# Reading a minibinder's interface with MsrA

The starting design is a 94-residue minibinder that lays its third and fourth helices against a mostly helical face of its target, peptide methionine sulfoxide reductase MsrA.

Target: MEKTEIATFGGGCFWCIEAIVQRLKGVERVVSGYTGGKTKNPTYKEVCNGDTDHAEVIQVTFNTLFLSYAELLGVFMTNHNPTTLNYQGADYGTQYRSVIFYHNEEQKLLAQEVIEQLNPVFENKIVTKLAPLDIFYPAEDYHQDYYNKNTNQGYCEVVISPKIAKLKEKYADKLKENT

Starting design: RPLTPEERALEAAADRMEERVTELVRELLERAGRPGLIERTLSLIDRPTIRLYAFFARNAVEQSGDDSEAKQEEAQRAFYRIAAVFFIRKARRQ

Computed backbone of the complex, before any changes:
């Protein structure tokens, strides 16, 4: 009856997607981290050097009674730019690539469908990668819940806060109270 | 209480989304030789979820930078197809 599911995806700086996704009703846990590369136990500095092939991602634990995987992907795909190869806004590097790491066959098939159906809307320019999840490496504690702890920081004010304001306007009945 | 113009527009978009999802579920399941699953699938469709997909379509149009009527219909079509697949899979898991 009650079920939790885990999803992993990234698109740009994980501070941004963490801030957006953690506000959704049904999301029980969001962990920012790294996956998809070759380096074991990477640090933020190593990932930022751009030679690990890891993506900045979030891993989301969510209650499927309130939020489906498809809904979560809809939020993801419409709250970052899925058409820019290896960058997001001013954040350049393979660590910022648009990517979905599926945990099982059902997630793979649904993610394929989401990408296929959305592609014409974006003039067939979606570059989001679809890959199996292997090992997820949580990012350093400093990076967790970063936006909420640092709302006055320049990047948070200029890049993240406008996205949060838009989220509140368009998704009100799907957001947790006190967001 | 009367709805605002924005709220009325959303409810109209959700009406269209629900109608299209319903139609597509029937078409897909009939084509797949599974008409017995239609009523179970339709019973899982819920209005808050449909409204969310209507919002997704609006966001996709905004991100594309093209607010033409054709782009709006294209985005609506993408999301009612995504929604139909989701509800069918949910019904199969039961």
């Amino acid at each position: 009856m009650e079920k939790t599911e885990i999803a992993t995806f990234g698109g740009g700086c994980f501070w941004c997607i963490e801030a957006i996704v953690q506000r959704l009703k049904g999301v029980e846990r969001v962990v920012s981290g790294y996956t998809g590369g070759k380096t074991k136990n990477p640090t933020y500095k190593e990932v930022c050097n751009g030679d690990t092939d890891h993506a900045e991602v979030i891993q989301v634990t969510f209650n499927t009674l309130f939020l489906s995987y498809a809904e979560l992907l809809g939020v993801f795909m419409t709250n970052h730019n899925p058409t820019t190869l290896n960058y997001q806004g001013a954040d350049y590097g393979t660590q910022y690539r648009s990517v979905i790491f599926y945990h099982n066959e059902e997630q793979k098939l649904l993610a394929q469908e989401v990408i296929e159906q959305l592609n014409p809307v974006f003039e067939n320019k979606i570059v989001t990668k679809l890959a199996p999840l292997d090992i997820f490496y949580p990012a350093e504690d400093y990076h967790q819940d970063y936006y909420n702890k640092n709302t006055n920081q320049g990047y948070c004010e200029v890049v993240i806060s406008p996205k949060i304001a838009k989220l509140k306007e368009k998704y009100a009945d799907k957001l947790k109270e006190n967001t | 209480r009367p709805l605002t113009p924005e709220e009325r527009a959303l409810e109209a978009a959700a009406d269209r989304m629900e109608e299209r999802v319903t139609e597509l579920v029937r078409e897909l399941l009939e084509r797949a030789g599974r008409p017995g699953l239609i009523e179970r699938t339709l019973s899982l469709i819920d209005r808050p979820t449909i409204r969310l997909y209507a919002f997704f379509a609006r966001n996709a149009v905004e991100q594309s930078g093209d607010d033409s009527e054709a782009k709006q219909e294209e985005a609506q079509r993408a999301f009612y197809r995504i929604a139909a697949v989701f509800f069918i899979r949910k019904a199969r898991r039961q």

Binder helix 3 meets the target around Glu71, Thr78, Lys170 and Tyr171, while helix 4 follows the target from Glu106 to Val121. All structures and binding effects here are computed, and none is measured. Each variant mutates the incumbent, the best binder so far, and is compared with it.

## Leucine 52 to valine, glutamate 74 to lysine

Is this pair likely to harm binding? Yes, severely. In the incumbent, Leu52 on helix 3 rests against target Glu71, Tyr171 and Lys174, and Glu74 on helix 4 against target Pro120 and Val121. The variant cannot be placed reliably on the target. Valine may be too short, but neither mutation can be blamed alone.

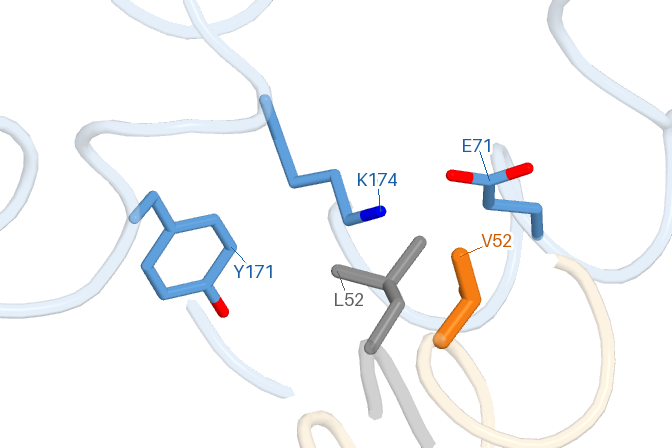
Leucine 52 (gray) to valine (orange) is shown with target Glu71, Tyr171 and Lys174 (blue). Dashes in these pictures mark polar contacts in a single prediction; the description keeps to bonds found in a majority of the models.

## Phenylalanine 55 to glutamine

In what direction, if any, would this mutation move binding? Sharply upward, by prediction, making this variant the incumbent. On helix 3, Phe55 touches only target Lys170, whereas glutamine also reaches Tyr171. A polar amide may suit this charged neighborhood better than a ring. The gain comes although binder Thr49 loses its hydrogen bond to target Glu71.

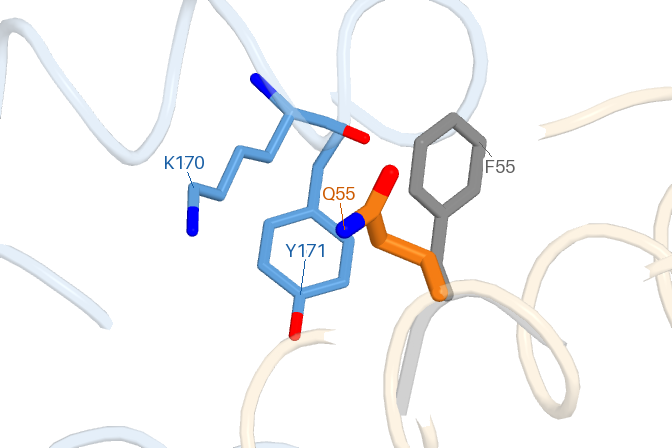
Phenylalanine 55 to glutamine is shown with target Lys170 and Tyr171.

## Glutamine 63 to alanine

Is this variant predicted to improve on the incumbent? No, it is a step backward. Gln63 on helix 3 hydrogen-bonds to the target backbone at Met77 and His80 and lies against Thr78 and Phe122. Alanine merely grazes Phe122, so lost reach probably explains the decline.

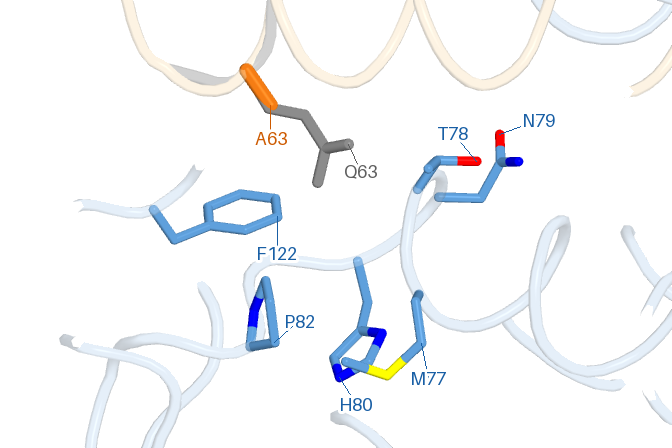
Glutamine 63 to alanine is shown with target Met77, Thr78, His80 and Phe122.

## Asparagine 59 to aspartate, glutamate 69 to proline

Is this variant worth pursuing? Yes, it is predicted to bind better, and both mutations carry forward. Asn59 on helix 3 touches target Thr78 and hydrogen-bonds to Lys170 and Tyr171. Aspartate keeps these partners, now forming a salt bridge with Lys170 and also leaning on Tyr171. Elsewhere, binder Val85 gains contact with target Glu113. Position 69 on helix 4 has no lasting contact before or after, which suggests the salt bridge matters, though neither mutation is tested alone.

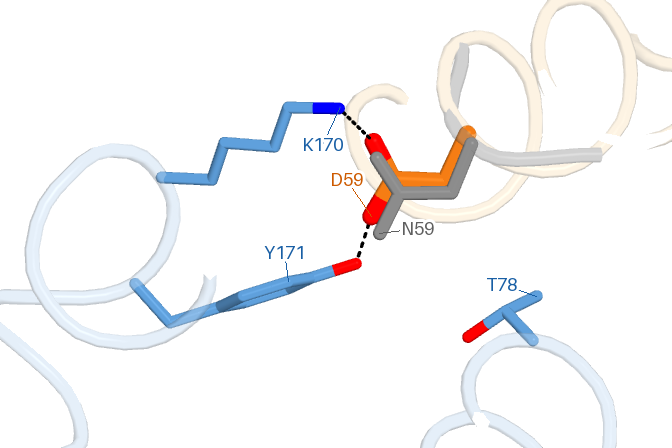
Asparagine 59 to aspartate is shown with target Thr78, Lys170 and Tyr171.

## Isoleucine 82 to leucine, phenylalanine 86 to glutamine

Do these helix 4 mutations disrupt association? No, modelled association is about the same, and the incumbent stays. Leucine keeps isoleucine's contacts with target Val114 and Gln117 and adds Glu113, which binder Val85 lets go. Position 86 shifts from target Ser68 to Ala70. The exchanges may roughly balance.

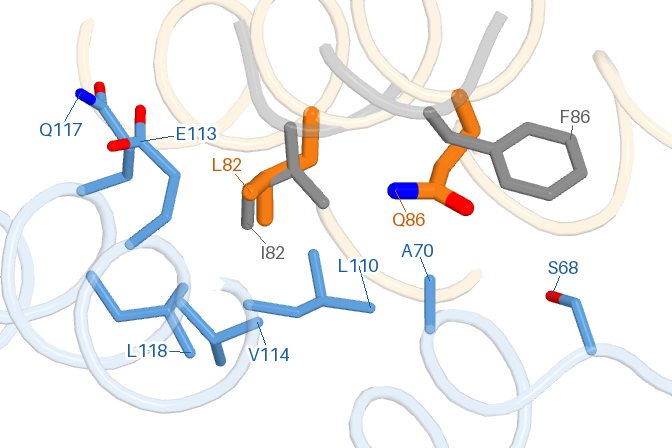
Isoleucine 82 to leucine and phenylalanine 86 to glutamine are shown with target Ser68, Ala70, Glu113, Val114 and Gln117.

## Phenylalanine 79 to tyrosine

Does this mutation strengthen binding? No, predicted binding holds level. Either ring on helix 4 sits against target Leu118, and the added hydroxyl finds no target partner. Binder Phe56 picks up target Thr78 without evident benefit.

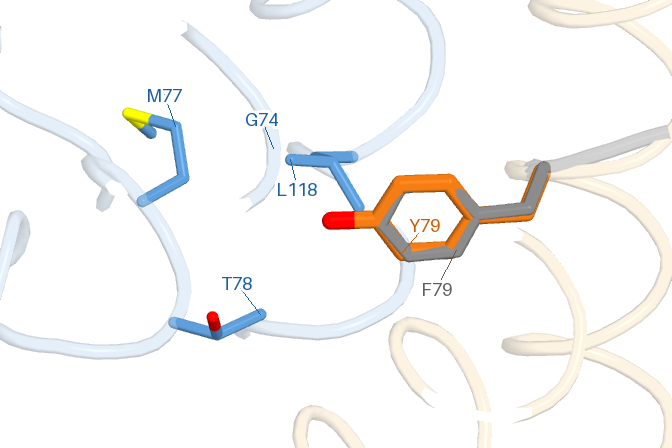
Phenylalanine 79 to tyrosine is shown with target Thr78 and Leu118.

## Phenylalanine 56 to arginine

Is this mutation likely to hurt binding? Yes, the predicted loss is large. Phe56 on helix 3 covers target Glu71, Gly74, Val75 and Tyr171, and with arginine no dependable bound arrangement emerges. Burying a charge on this largely nonpolar patch is probably costly.

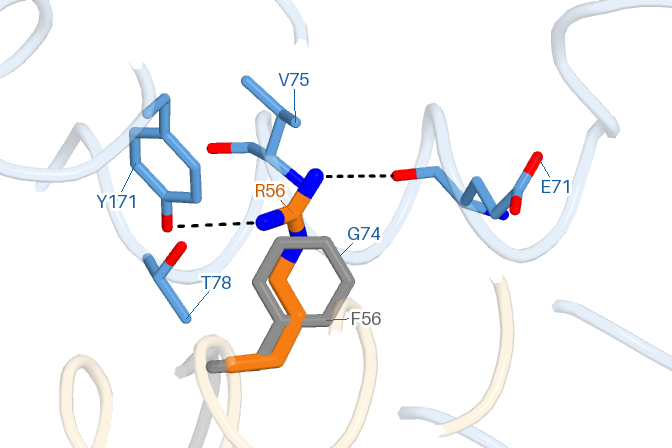
Phenylalanine 56 to arginine is shown with target Glu71, Gly74, Val75 and Tyr171.

## Phenylalanine 86 to aspartate

Which way, if any, would this mutation shift binding? Upward, in the prediction, so aspartate joins the incumbent. Where phenylalanine simply touches target Ser68, aspartate hydrogen-bonds to it and contacts Ala70, although it nears the like charge of Glu71. Salt bridges also appear from binder Lys90 to target Glu71 and from binder Arg93 to target Glu5. These polar links may outweigh the repulsion.

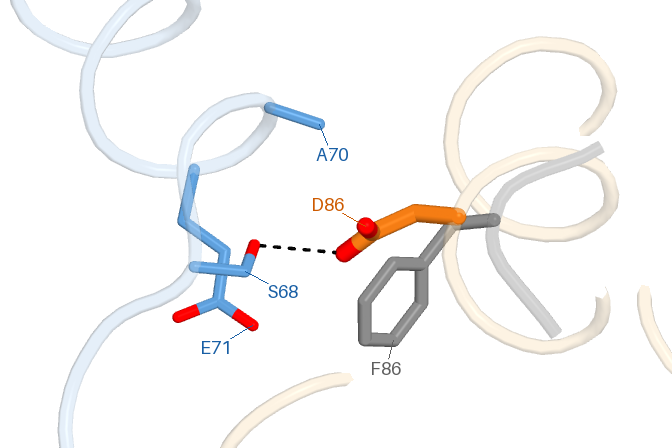
Phenylalanine 86 to aspartate is shown with target Ser68, Ala70 and Glu71.

## Aspartate 86 to serine

Is this variant expected to beat the incumbent? No, they are roughly equal, and aspartate stays. Serine keeps the hydrogen bond to target Ser68, while the Ala70 contact and binder Lys90's salt bridge disappear, among other shifts. That hydrogen bond may therefore matter more than charge, especially as the earlier glutamine lacks it.

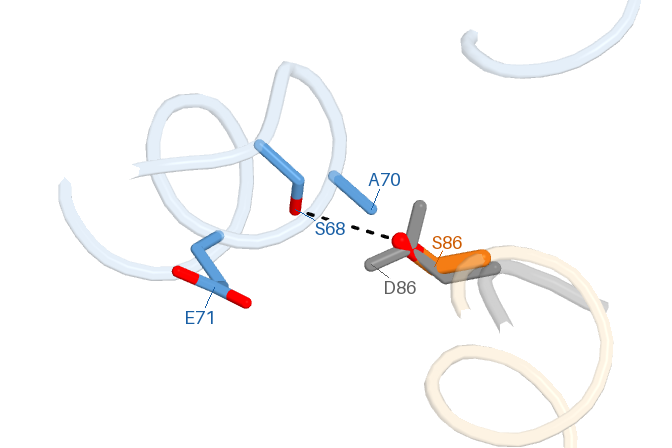
Aspartate 86 to serine is shown with target Ser68, Ala70 and Glu71.

## Isoleucine 82 to lysine, arginine 93 to leucine

Is this pair worth taking further? No, it is predicted to bind far worse. Lysine trades target Gln117 for Glu113 and brings a charge against nonpolar Val114. Leucine, at the end of helix 4, forfeits arginine's salt bridges to target Glu5 and Glu106. Contacts along helix 3 also rearrange, and either mutation could be responsible.

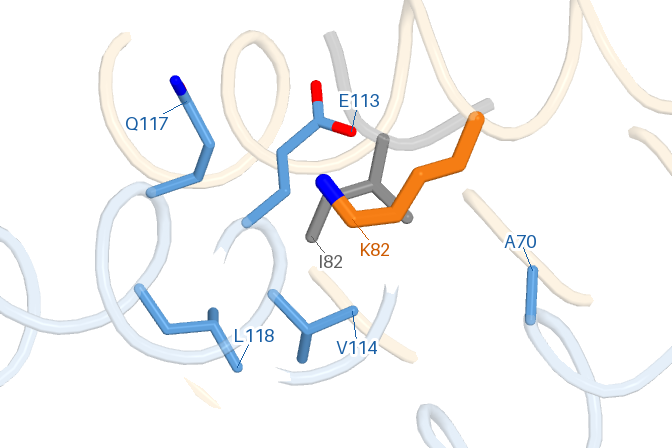
Isoleucine 82 to lysine is shown with target Glu113, Val114 and Gln117.

## Glutamate 74 to leucine, arginine 81 to valine

Do these helix 4 mutations disturb association? No, computed association is essentially unaffected. Position 74 keeps target Pro120 but loses Val121, and position 81 keeps target Gln117 but loses its salt bridge to Glu113. That bridge seems dispensable, perhaps because water competes for surface charges.

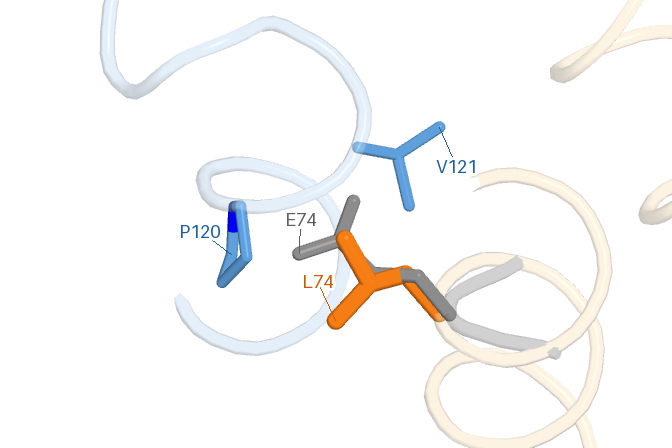
Glutamate 74 to leucine is shown with target Pro120 and Val121.

## Arginine 93 to asparagine

Does this mutation tighten binding? No, predicted binding stays about the same. A hydrogen bond to target Glu106 replaces the salt bridges to Glu5 and Glu106. This tolerance casts suspicion on binder Lys82 in the earlier pair, although leucine at 93 cannot make even this bond.

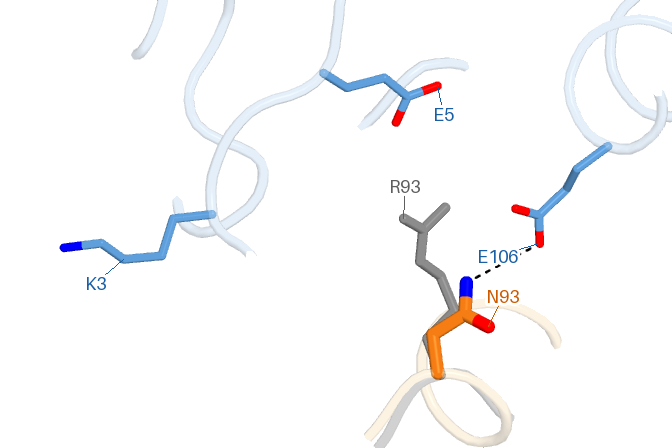
Arginine 93 to asparagine is shown with target Glu5 and Glu106.

## Glutamine 55 to asparagine

Is this mutation likely to damage binding? No, it is likely neutral. The shorter amide still meets target Lys170 and Tyr171 and adds a hydrogen bond to the Lys170 backbone. Losses elsewhere, including binder Glu62's salt bridge to that lysine, may offset the addition.

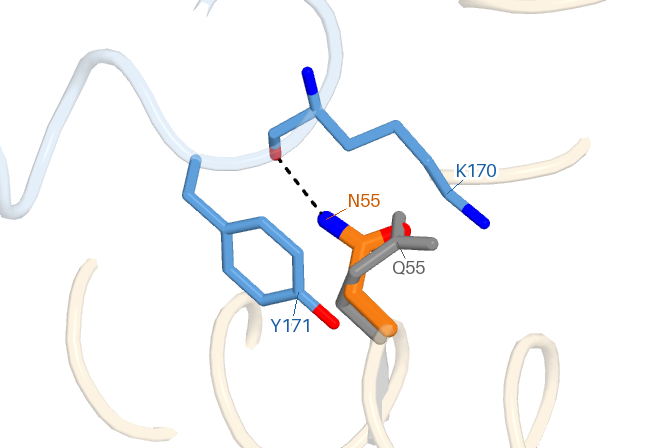
Glutamine 55 to asparagine is shown with target Lys170 and Tyr171.

## Phenylalanine 56 to leucine, glutamine 63 to isoleucine

In what direction, if any, would this pair move binding? In neither, as predicted binding stays put. Leucine keeps target Gly74, Val75 and Tyr171 but loses Glu71. Isoleucine gives up glutamine's hydrogen bonds, yet retains target Thr78 and Phe122 and adds Asn81. Its bulk may compensate where alanine cannot.

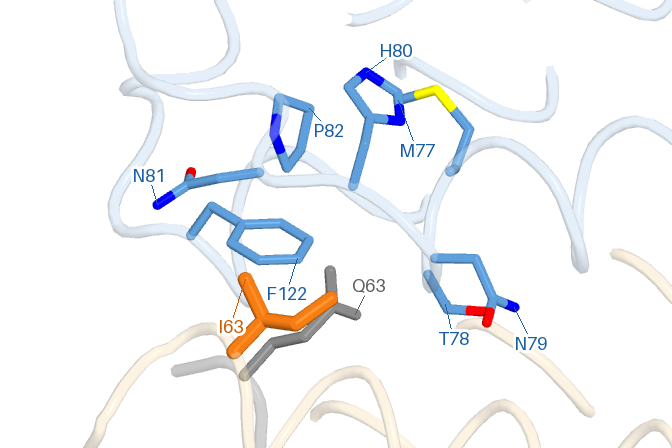
Glutamine 63 to isoleucine is shown with target Thr78, Asn81 and Phe122.

## Phenylalanine 56 to leucine

Is this mutation alone predicted to be an improvement? No, it roughly ties with the incumbent. Leucine exchanges target Glu71 for Thr78 and still covers Gly74, Val75 and Tyr171. The patch apparently needs hydrophobic bulk, with or without a ring.

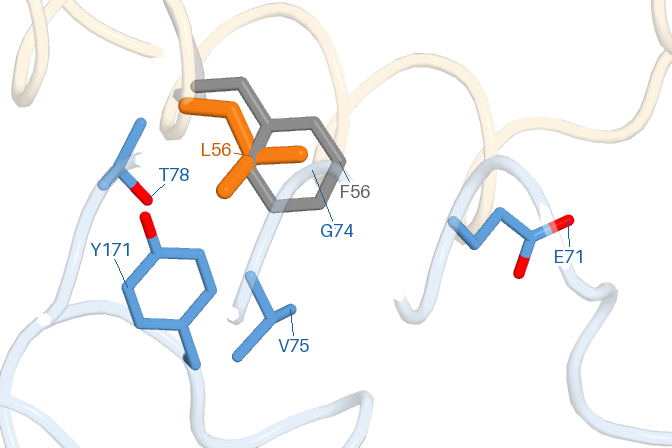
Phenylalanine 56 to leucine is shown with target Gly74, Val75, Thr78 and Tyr171.

## Arginine 89 to asparagine

Is this variant worth pursuing? Not for binding, which is predicted to be about unchanged. Arg89 on helix 4 lies along target Leu110 and forms a salt bridge with Glu106, while asparagine only brushes Leu110. The contacts do not explain why this costs so little.

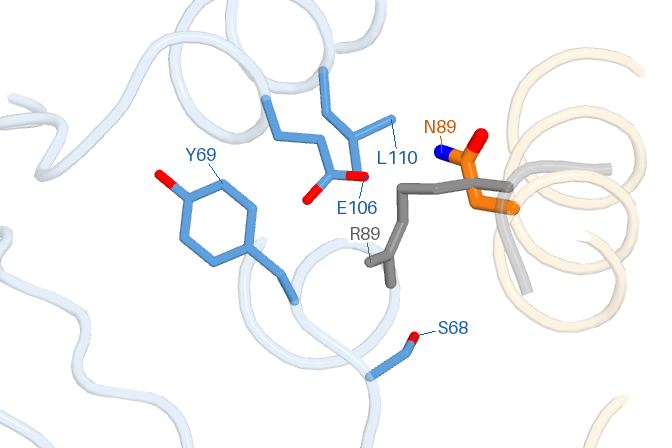
Arginine 89 to asparagine is shown with target Glu106 and Leu110.

## What MsrA wants from a binder

The best design combines phenylalanine 55 to glutamine, asparagine 59 to aspartate, glutamate 69 to proline and phenylalanine 86 to aspartate, and is predicted to bind far better than the start.

Its sequence: RPLTPEERALEAAADRMEERVTELVRELLERAGRPGLIERTLSLIDRPTIRLYAQFARDAVEQSGDDSPAKQEEAQRAFYRIAAVDFIRKARRQ

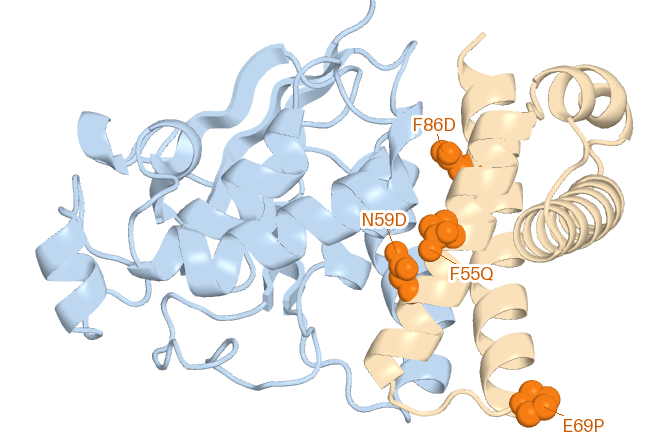
The whole complex shows the target in pale blue and the binder in pale orange, with mutated side chains as orange spheres.

The predictions favor a hydrophobic core at binder positions 52, 56, 79 and 82, with leucine tolerated at 56 and tyrosine at 79. Around it they favor an amide at 55 and probably aspartate at 59, both facing target Lys170 and Tyr171. Position 63 appears to need enough bulk to reach target Thr78 and Phe122, and position 86 a small hydrogen-bonding partner for target Ser68. The salt bridges from binder positions 81, 89 and 93 each look expendable.

The predictions argue against arginine at 56, alanine at 63 and phenylalanine at 55 or 86. They also disfavor valine 52 with lysine 74, and lysine 82 with leucine 93, although these are judged only as pairs.